# Nanobody mutations at an interface with phosphoribosyl-ATP pyrophosphatase

The target is phosphoribosyl-ATP pyrophosphatase from Bacillus cereus, an enzyme of histidine biosynthesis. The site comprises a short loop and the helical surfaces beside it.

Target sequence: MENTFKLLFETIEERKRNPLPESYTNYLFSKGEDKILKKIGEECTEVIIASKNNDKEELVKEMVDVLYHCFVLLAEKNIPLEDIMEEVTERNGKLSRVGDRREIDTL

The binder is a 124-residue nanobody with three binding loops, CDR1, CDR2 and CDR3.

Starting sequence: EVQLLESGGGEVQPGGSLRLSCAASGFTESPDIMSWYRQAPGKQREWVSTIFDSGIIYYAESVKGRFTISRDNAKNTLYLQMSSLRAEDTAVYYCATAEFRDGTNFGRRPEGYWGQGTLVTVKP

Predicted complex (target, then binder):
Amino acid sequence: MENTFKLLFETIEERKRNPLPESYTNYLFSKGEDKILKKIGEECTEVIIASKNNDKEELVKEMVDVLYHCFVLLAEKNIPLEDIMEEVTERNGKLSRVGDRREIDTL
Amino acid sequence: EVQLLESGGGEVQPGGSLRLSCAASGFTESPDIMSWYRQAPGKQREWVSTIFDSGIIYYAESVKGRFTISRDNAKNTLYLQMSSLRAEDTAVYYCATAEFRDGTNFGRRPEGYWGQGTLVTVKP
Repeated sequence: MENTFKLLFETIEERKRNPLPESYTNYLFSKGEDKILKKIGEECTEVIIASKNNDKEELVKEMVDVLYHCFVLLAEKNIPLEDIMEEVTERNGKLSRVGDRREIDTL
Repeated sequence: EVQLLESGGGEVQPGGSLRLSCAASGFTESPDIMSWYRQAPGKQREWVSTIFDSGIIYYAESVKGRFTISRDNAKNTLYLQMSSLRAEDTAVYYCATAEFRDGTNFGRRPEGYWGQGTLVTVKP
């Protein structure tokens, strides 16, 4: 599971270093940040529509499209995926603080 | 109907130069991507160079520094200026276009057209 997203991001970065002709990823890089941002907004709208329609299969497809375009943005701005993973890990550590109430408990 | 017609091929000595042209007609809108490919006898077709409608250009490593791709949007014509030609550049050169329609996503091939090809022969 985790390897799949890392592989997707690595593929996107490889397209930047070694372009494939007629690749959609290279097309996005050729158009630049504003195009990538527009695609993220468009795909997010499709997620909303799919969710409101209770269309599970379409929701999964549109969610993948959102995540993909977000990864392209990270690559465009030279942000490593590891930075995102570190932020998630830090927040999970804070979620694990559910026991803080018990540790501070005046009992 | 869409047509791509290559011209400018021929025989040349090593170290020589040629300029290939590809006249495009029948398009309702300018293609997002125009490319040159080549196919040597007995080999698979290989990518040579691509120019995007944004003006971004990519070259195969084997031709970088020797070939220059350019595009004249007013004439709907793609060019490949080839210099310092080598025997391994001998091939049929093809012009190609590609378009990304609304809803295109990663992992899908763009729609596009191929030309008929023009032969470039670099003599030993």

All structures and binding changes are computed predictions, not laboratory measurements. Each variant derives from the incumbent, the best design so far, and is compared with it. Numbering is sequential along each chain and follows no antibody scheme.

## CDR2 and the middle of CDR3

N105G/F106V, in the binder's CDR3, is predicted to weaken binding. It removes an amide and shrinks an aromatic side chain, but neither this variant nor the starting design docks reliably, so contacts cannot explain the loss.

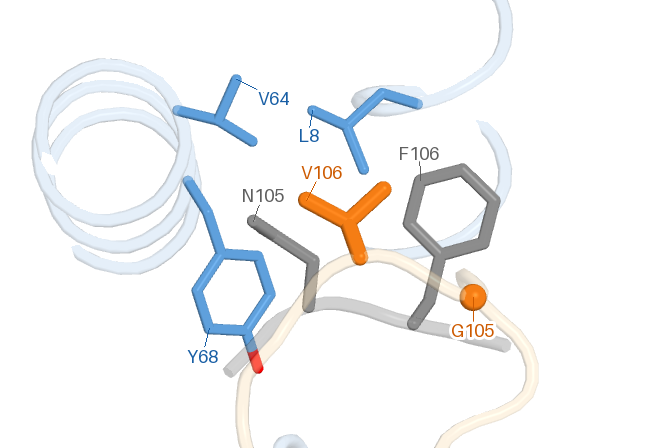
N105G/F106V near target Leu8, Val64 and Tyr68, with the old binder laid onto the new pose, old side chains gray, new ones orange and target residues blue. Throughout, dashed lines are the polar contacts of just the one model drawn; the text counts only contacts that most of the models share.

With F52N/N105G introduced, predicted affinity falls. A ring in CDR2 gives way to a small polar amide, which may cost hydrophobic surface, although the binding geometry remains uncertain.

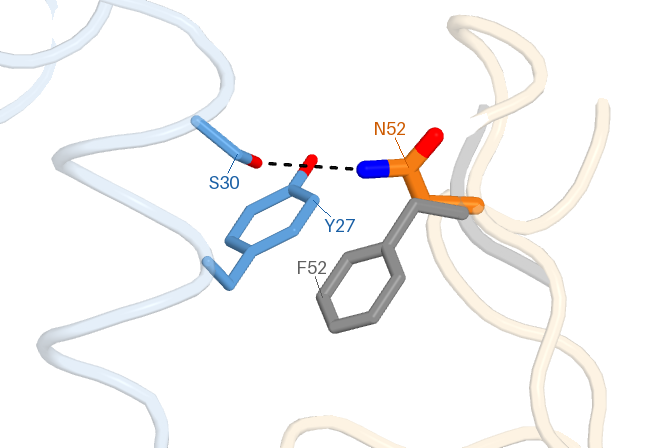
F52N beside target Tyr27 and Ser30, with the old binder superposed on the new pose.

In the model, F100Y/N105G appears to compromise binding. CDR3 gains a hydroxyl and a more flexible backbone without finding a well-defined position on the target. The starting design remains the incumbent.

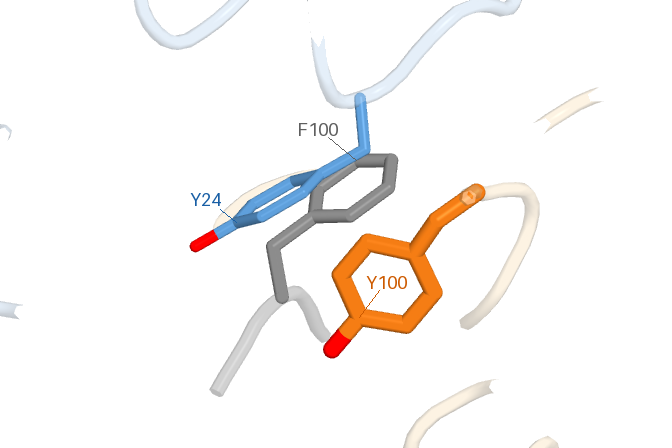
F100Y beside target Tyr24, with the old binder overlaid on the new pose.

I56V/N105G, spanning CDR2 and CDR3, strengthens predicted binding and becomes the incumbent. The binder now docks reliably, with its Val56 against target Ser30 and its Gly105 making no persistent contact. Since N105G also occurs in the preceding losses, the shorter side chain at position 56 plausibly matters, but it is never tested apart from the glycine.

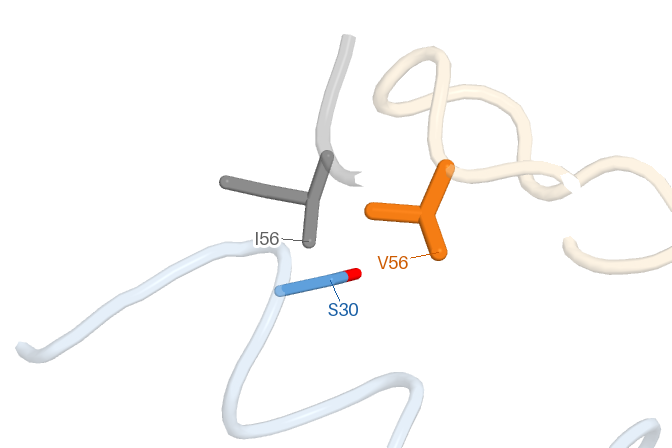
I56V beside target Ser30.

## The surface around target Glu22 and Tyr27

With F100K/D102Y in CDR3, predicted affinity falls sharply. In the incumbent, binder Phe100 rests on target Glu22, and their backbones share a hydrogen bond. Binder Asp102 hydrogen-bonds to target Ser23 and Thr25 and, through its backbone, to Arg15. The variant has no dependable placement, perhaps because a flexible cation and a bulky ring cannot reproduce this close fit.

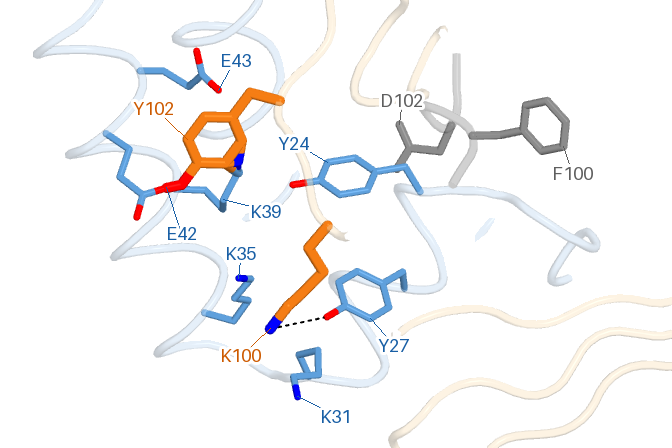
F100K/D102Y with target residues including Tyr24, Tyr27 and Lys39, the old binder superposed on the new pose.

I57A/E99R/R108G appears to boost modelled binding, and all three mutations carry forward. Binder Glu99 only grazes target Glu22 beforehand, and none of the new residues, in CDR2 or CDR3, holds a contact. Instead the binder shifts: its Phe100 leaves target Glu22 for Tyr24 and Tyr27, while its Ile33 and Tyr37 lose their packing on target Tyr27 and Glu22, respectively. The benefit may be indirect, giving Phe100 aromatic partners, and cannot be assigned to one mutation.

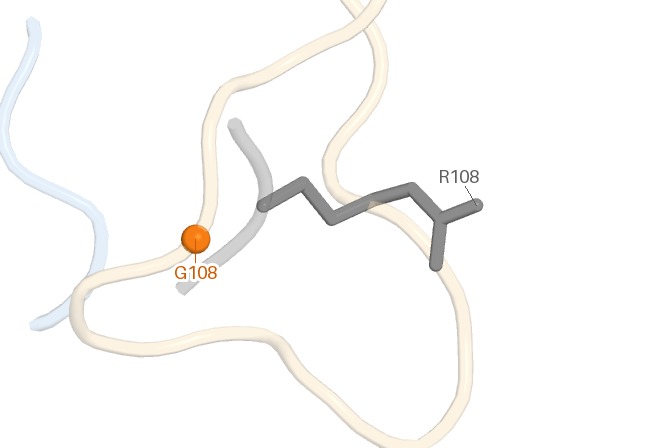
R108G, with no target residue near enough to be drawn.

D53W/G103K, in CDR2 and CDR3, is predicted to weaken binding greatly. In the incumbent, binder Asp53 hydrogen-bonds to target Tyr27 and forms a salt bridge with Lys31, a charge pairing that tryptophan cannot supply. Binder Gly103 lies at the margin of target Lys39, Glu43 and Asp65, where lysine would add bulk and charge. Either mutation could explain why the variant no longer docks reliably.

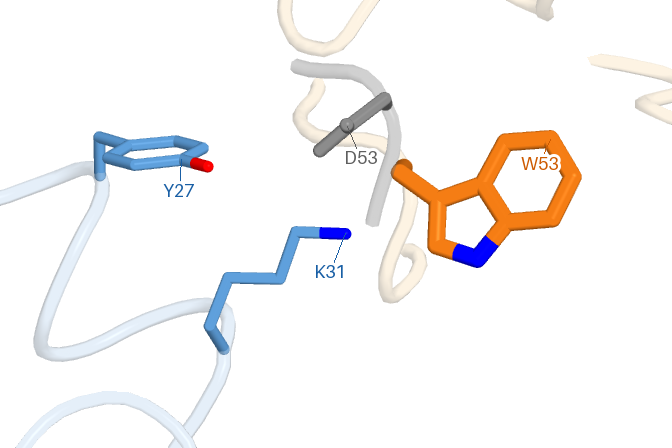
D53W beside target Tyr27 and Lys31.

With S54N/T104G/F106W introduced, predicted affinity holds about steady, and the incumbent stays. In CDR2, Asn54 preserves the serine's hydrogen bond to target Ser30, adds one to that residue's backbone and reaches target Lys31. In CDR3, Gly104 gives up a faint contact with target Asp65. Binder Trp106 keeps the phenylalanine's packing on target Leu8, Val64 and Tyr68, adding packing and a backbone hydrogen bond with Tyr24. These extra contacts bring no evident net advantage.

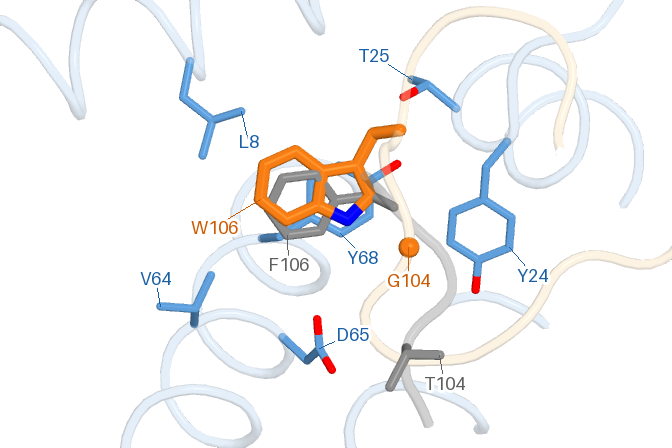
T104G/F106W among target Leu8, Tyr24, Val64, Asp65 and Tyr68.

F100Y/F106V appears neutral in the prediction and is not retained. Binder Tyr100 keeps the contacts with target Tyr24 and Tyr27, adds Ser23 and hydrogen-bonds to the Glu22 backbone. Binder Val106 still meets target Leu8 and Tyr68 but exchanges Val64 for Thr11, and binder Phe52 loses target Pro21. Gains and losses may cancel.

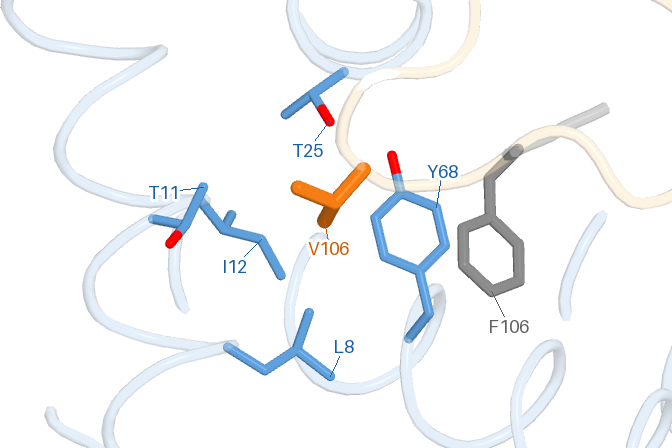
F106V near target Leu8, Thr11 and Tyr68, with the old binder overlaid on the new pose.

T50I/F100Y/D102E, across CDR2 and CDR3, greatly weakens predicted binding and leaves the docking uncertain. In the incumbent, binder Thr50 sits against target Pro21, where the larger isoleucine may not fit. Binder Asp102 only brushes target Lys39, so contacts say little about lengthening it. The preceding variant tolerates Tyr100, which casts suspicion on the other two mutations.

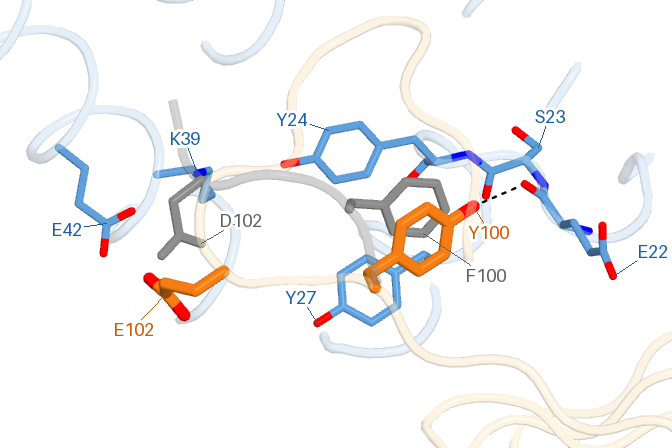
F100Y/D102E with target Glu22, Tyr24, Tyr27, Lys39 and Glu42.

With F52L/T104Y introduced, computed affinity drops steeply. Binder Phe52 spans target Pro21, Asn26, Tyr27 and Ser30, whereas leucine reaches only Tyr27. Binder Tyr104 makes glancing contact with target Tyr24 and Asp65, and the neighbouring Gly105 gains backbone hydrogen bonds to target Asp65 and Tyr68. A likely reading is that these cannot replace the broad, flat ring, although Tyr104 may carry its own cost.

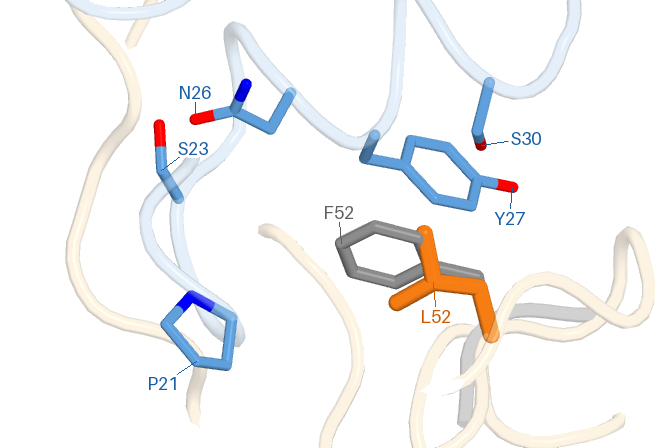
F52L among target Pro21, Ser23, Asn26, Tyr27 and Ser30.

I33V/F100Y appears to improve binding in the model and becomes the incumbent. Binder Tyr100 again hydrogen-bonds to the backbone of target Glu22 while lying against Ser23, Tyr24 and Tyr27. In CDR1, the shorter Val33 draws back from target Glu22, which now packs against framework Tyr37 of the binder. Binder Phe52 loses target Pro21. Tyrosine seems to suit a spot that offers both rings and exposed backbone, and valine may make room, but their contributions are not separated.

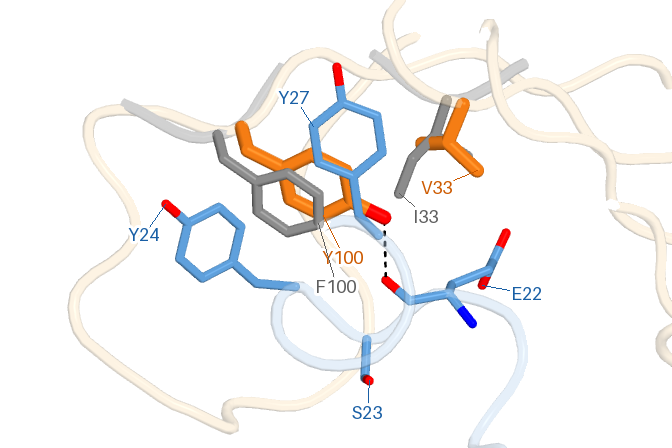
I33V/F100Y beside target Glu22, Ser23, Tyr24 and Tyr27.

## CDR3 and the patch at target Leu8 and Tyr68

G103Y/F106V/G107K, all in CDR3, is predicted to weaken binding severely. The binder adopts a different pose, with its Tyr103 against target Tyr68 and hydrogen-bonded to Ser23, Thr25 and Asp65. Binder residue 106 leaves target Leu8 and Tyr68 for Glu22, and binder Lys107 finds no lasting partner. Replacing two glycines with large side chains may prevent the loop from taking its former shape.

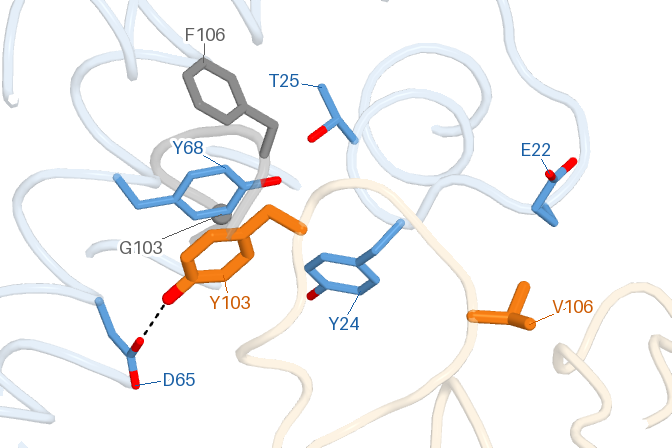
G103Y/F106V with target Glu22, Thr25, Asp65 and Tyr68, the old binder superposed on the new pose.

With D102P/T104A/F106V introduced, predicted affinity declines. Binder Ala104 gains packing on target Tyr24, and binder Val106 adds target Thr11 and Ile12 to Leu8 and Tyr68. Binder Pro102, like the aspartate, only skims target Lys39. New hydrogen bonds form elsewhere, but binder Asp53 loses its packing on target Tyr27. The contacts do not clearly explain the decline; proline may constrain the loop unfavorably.

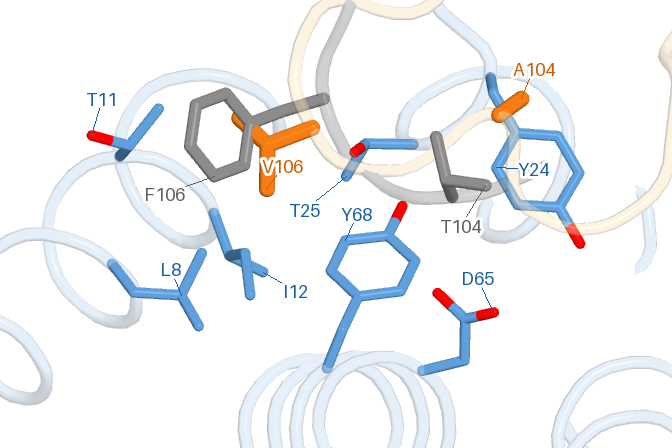
T104A/F106V near target Leu8, Thr11, Ile12, Tyr24 and Tyr68.

T104G/G107Y appears neutral for modelled binding, so the incumbent stands. Binder position 104 has no stable contact before or after. Binder Tyr107 reaches target Leu8 and Thr11, where glycine only grazes Ser23. Binder Val33 and Phe52 also settle against target Glu22, but binder Thr50 loses target Pro21, possibly offsetting the added packing.

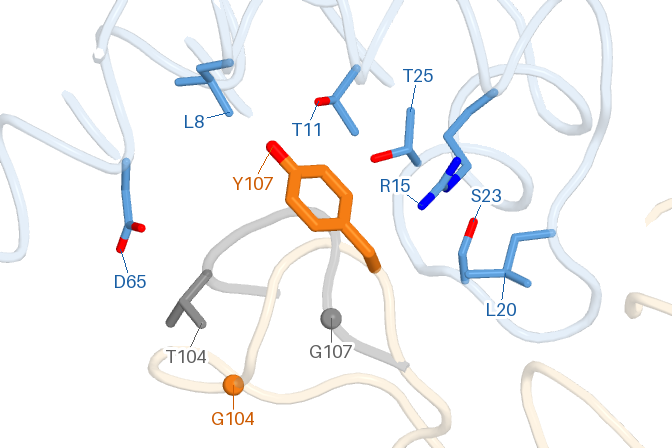
T104G/G107Y with target residues including Leu8, Thr11, Ser23 and Asp65.

## Aromatic contacts and their neighbours

Y100F/E111S, in CDR3, weakens predicted binding. Binder Phe100 still packs against target Ser23, Tyr24 and Tyr27 but lacks the hydrogen bond to the Glu22 backbone, and binder Asp102 comes near the like charge of target Glu42. Binder position 111 holds no contact in either form. This supports a role for the tyrosine hydroxyl, though an indirect effect of E111S remains possible.

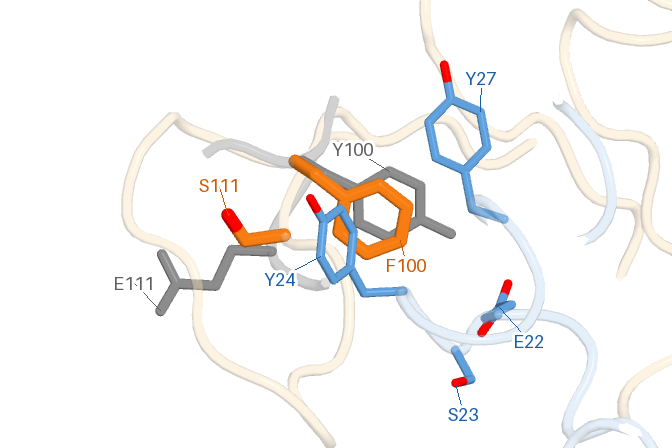
Y100F/E111S with target Glu22, Ser23, Tyr24 and Tyr27.

With F52Y/F106V introduced, expected affinity falls. Binder Tyr52 meets the same target residues as phenylalanine, Asn26, Tyr27 and Ser30, without gaining a hydrogen bond to them. Binder Val106 keeps target Leu8 and gains Thr11 and a backbone hydrogen bond to Arg15, but loses Tyr68. Binder Thr50 also parts from target Pro21. Either an unsatisfied hydroxyl or the lost packing could be responsible.

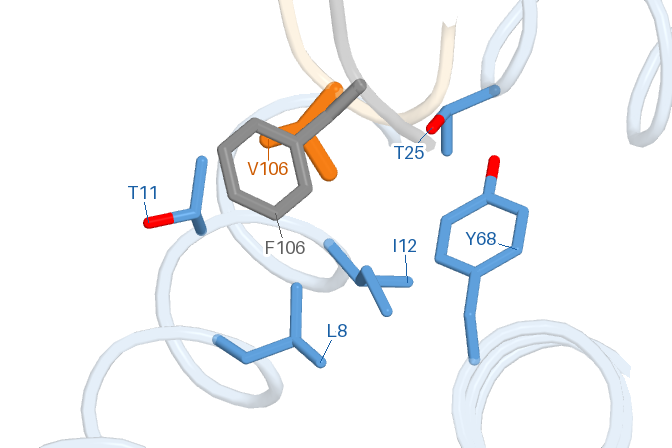
F106V near target Leu8, Thr11, Ile12, Thr25 and Tyr68.

In the prediction, D32M/V33Y/P110N appears to compromise binding badly. In CDR1, Met32 lies against target Tyr24 and Tyr27 but lacks the aspartate's hydrogen bond to Tyr27. Binder Tyr33 presses on target Glu22, while Asn110 in CDR3 loses the proline's faint contact there. The binder shifts, and although its Arg101 gains a salt bridge with target Glu22, its Phe52, Ser54 and Val56 all lose their packing on target Ser30. Added bulk in CDR1 may lever CDR2 away.

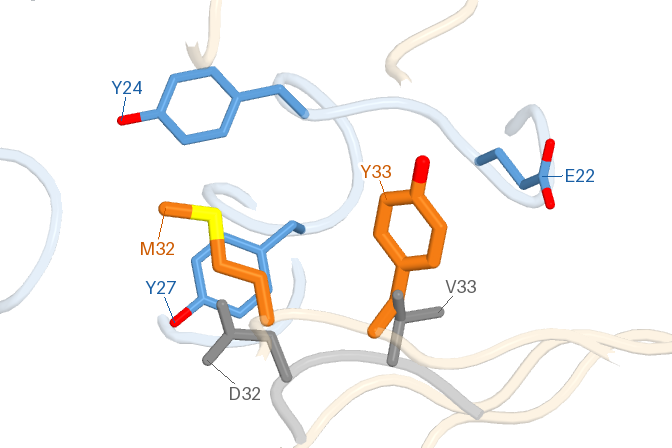
D32M/V33Y beside target Glu22, Tyr24 and Tyr27.

T104A/F106V, in CDR3, leaves predicted binding about as it is and is not adopted. Binder Val106 preserves the packing on target Leu8 and Tyr68, while target Tyr24 gains packing from binder Ala104 and a backbone hydrogen bond with binder Gly108. The same pair fares worse when D102P accompanies it, which points to that mutation as the liability in the earlier variant.

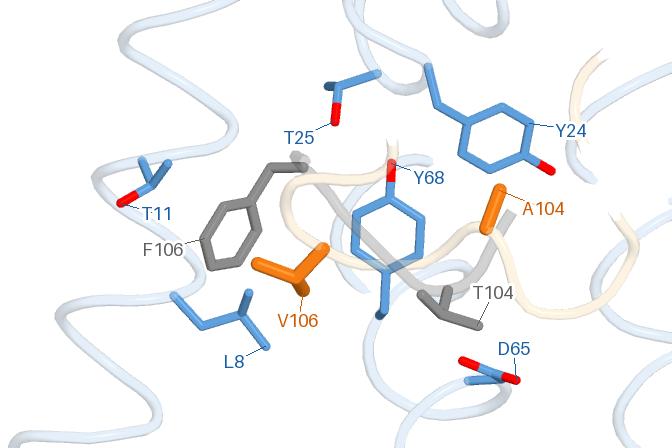
T104A/F106V among target Leu8, Tyr24 and Tyr68.

## The whole interface

The best design overall is the incumbent established by I33V/F100Y. It carries I33V/I56V/I57A/E99R/F100Y/N105G/R108G and is predicted to bind far better than the starting design, through a confidently modelled interface.

Final sequence: EVQLLESGGGEVQPGGSLRLSCAASGFTESPDVMSWYRQAPGKQREWVSTIFDSGVAYYAESVKGRFTISRDNAKNTLYLQMSSLRAEDTAVYYCATARYRDGTGFGGRPEGYWGQGTLVTVKP

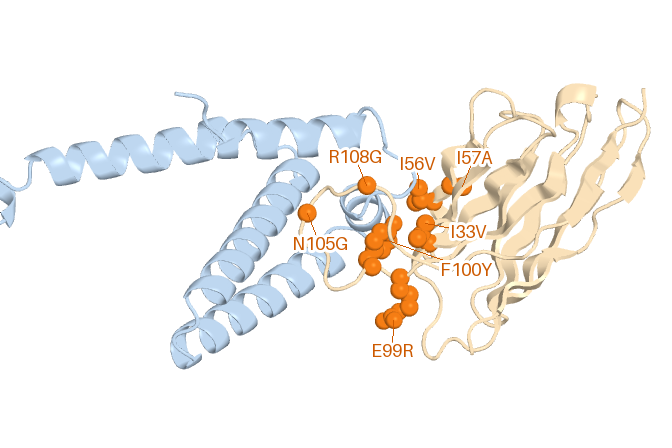
The final complex, with the target pale blue, the binder pale orange and the side chains that differ from the start as orange spheres.

The predictions favor a binder that surrounds the target's Pro19–Ser23 loop and grips the adjoining helix. Target Glu22 takes hydrogen bonds from binder Ser35 and Tyr37 and a salt bridge from Arg109, while binder Trp47, Thr50 and Tyr58 cover target Pro21. Along the helix, binder Asp32 and Asp53 hydrogen-bond to target Tyr27, and Asp53 also pairs with target Lys31. The compact binder residues Ser54 and Val56 sit against target Ser30.

Among the binder's aromatic positions, the predictions favor phenylalanine at 52 for broad packing and tyrosine at 100 for packing combined with a hydrogen bond to the target backbone. Position 106 suits a hydrophobic side chain facing target Leu8 and Tyr68, with valine and tryptophan tolerated in some combinations.

They disfavor replacing binder Phe52 or the aspartates at 32, 53 and 102, and adding bulk at 33, 50 or 103, although most of this evidence comes from combined mutations. Extra contacts alone do not ensure better predicted binding, and every improving variant shortens at least one side chain.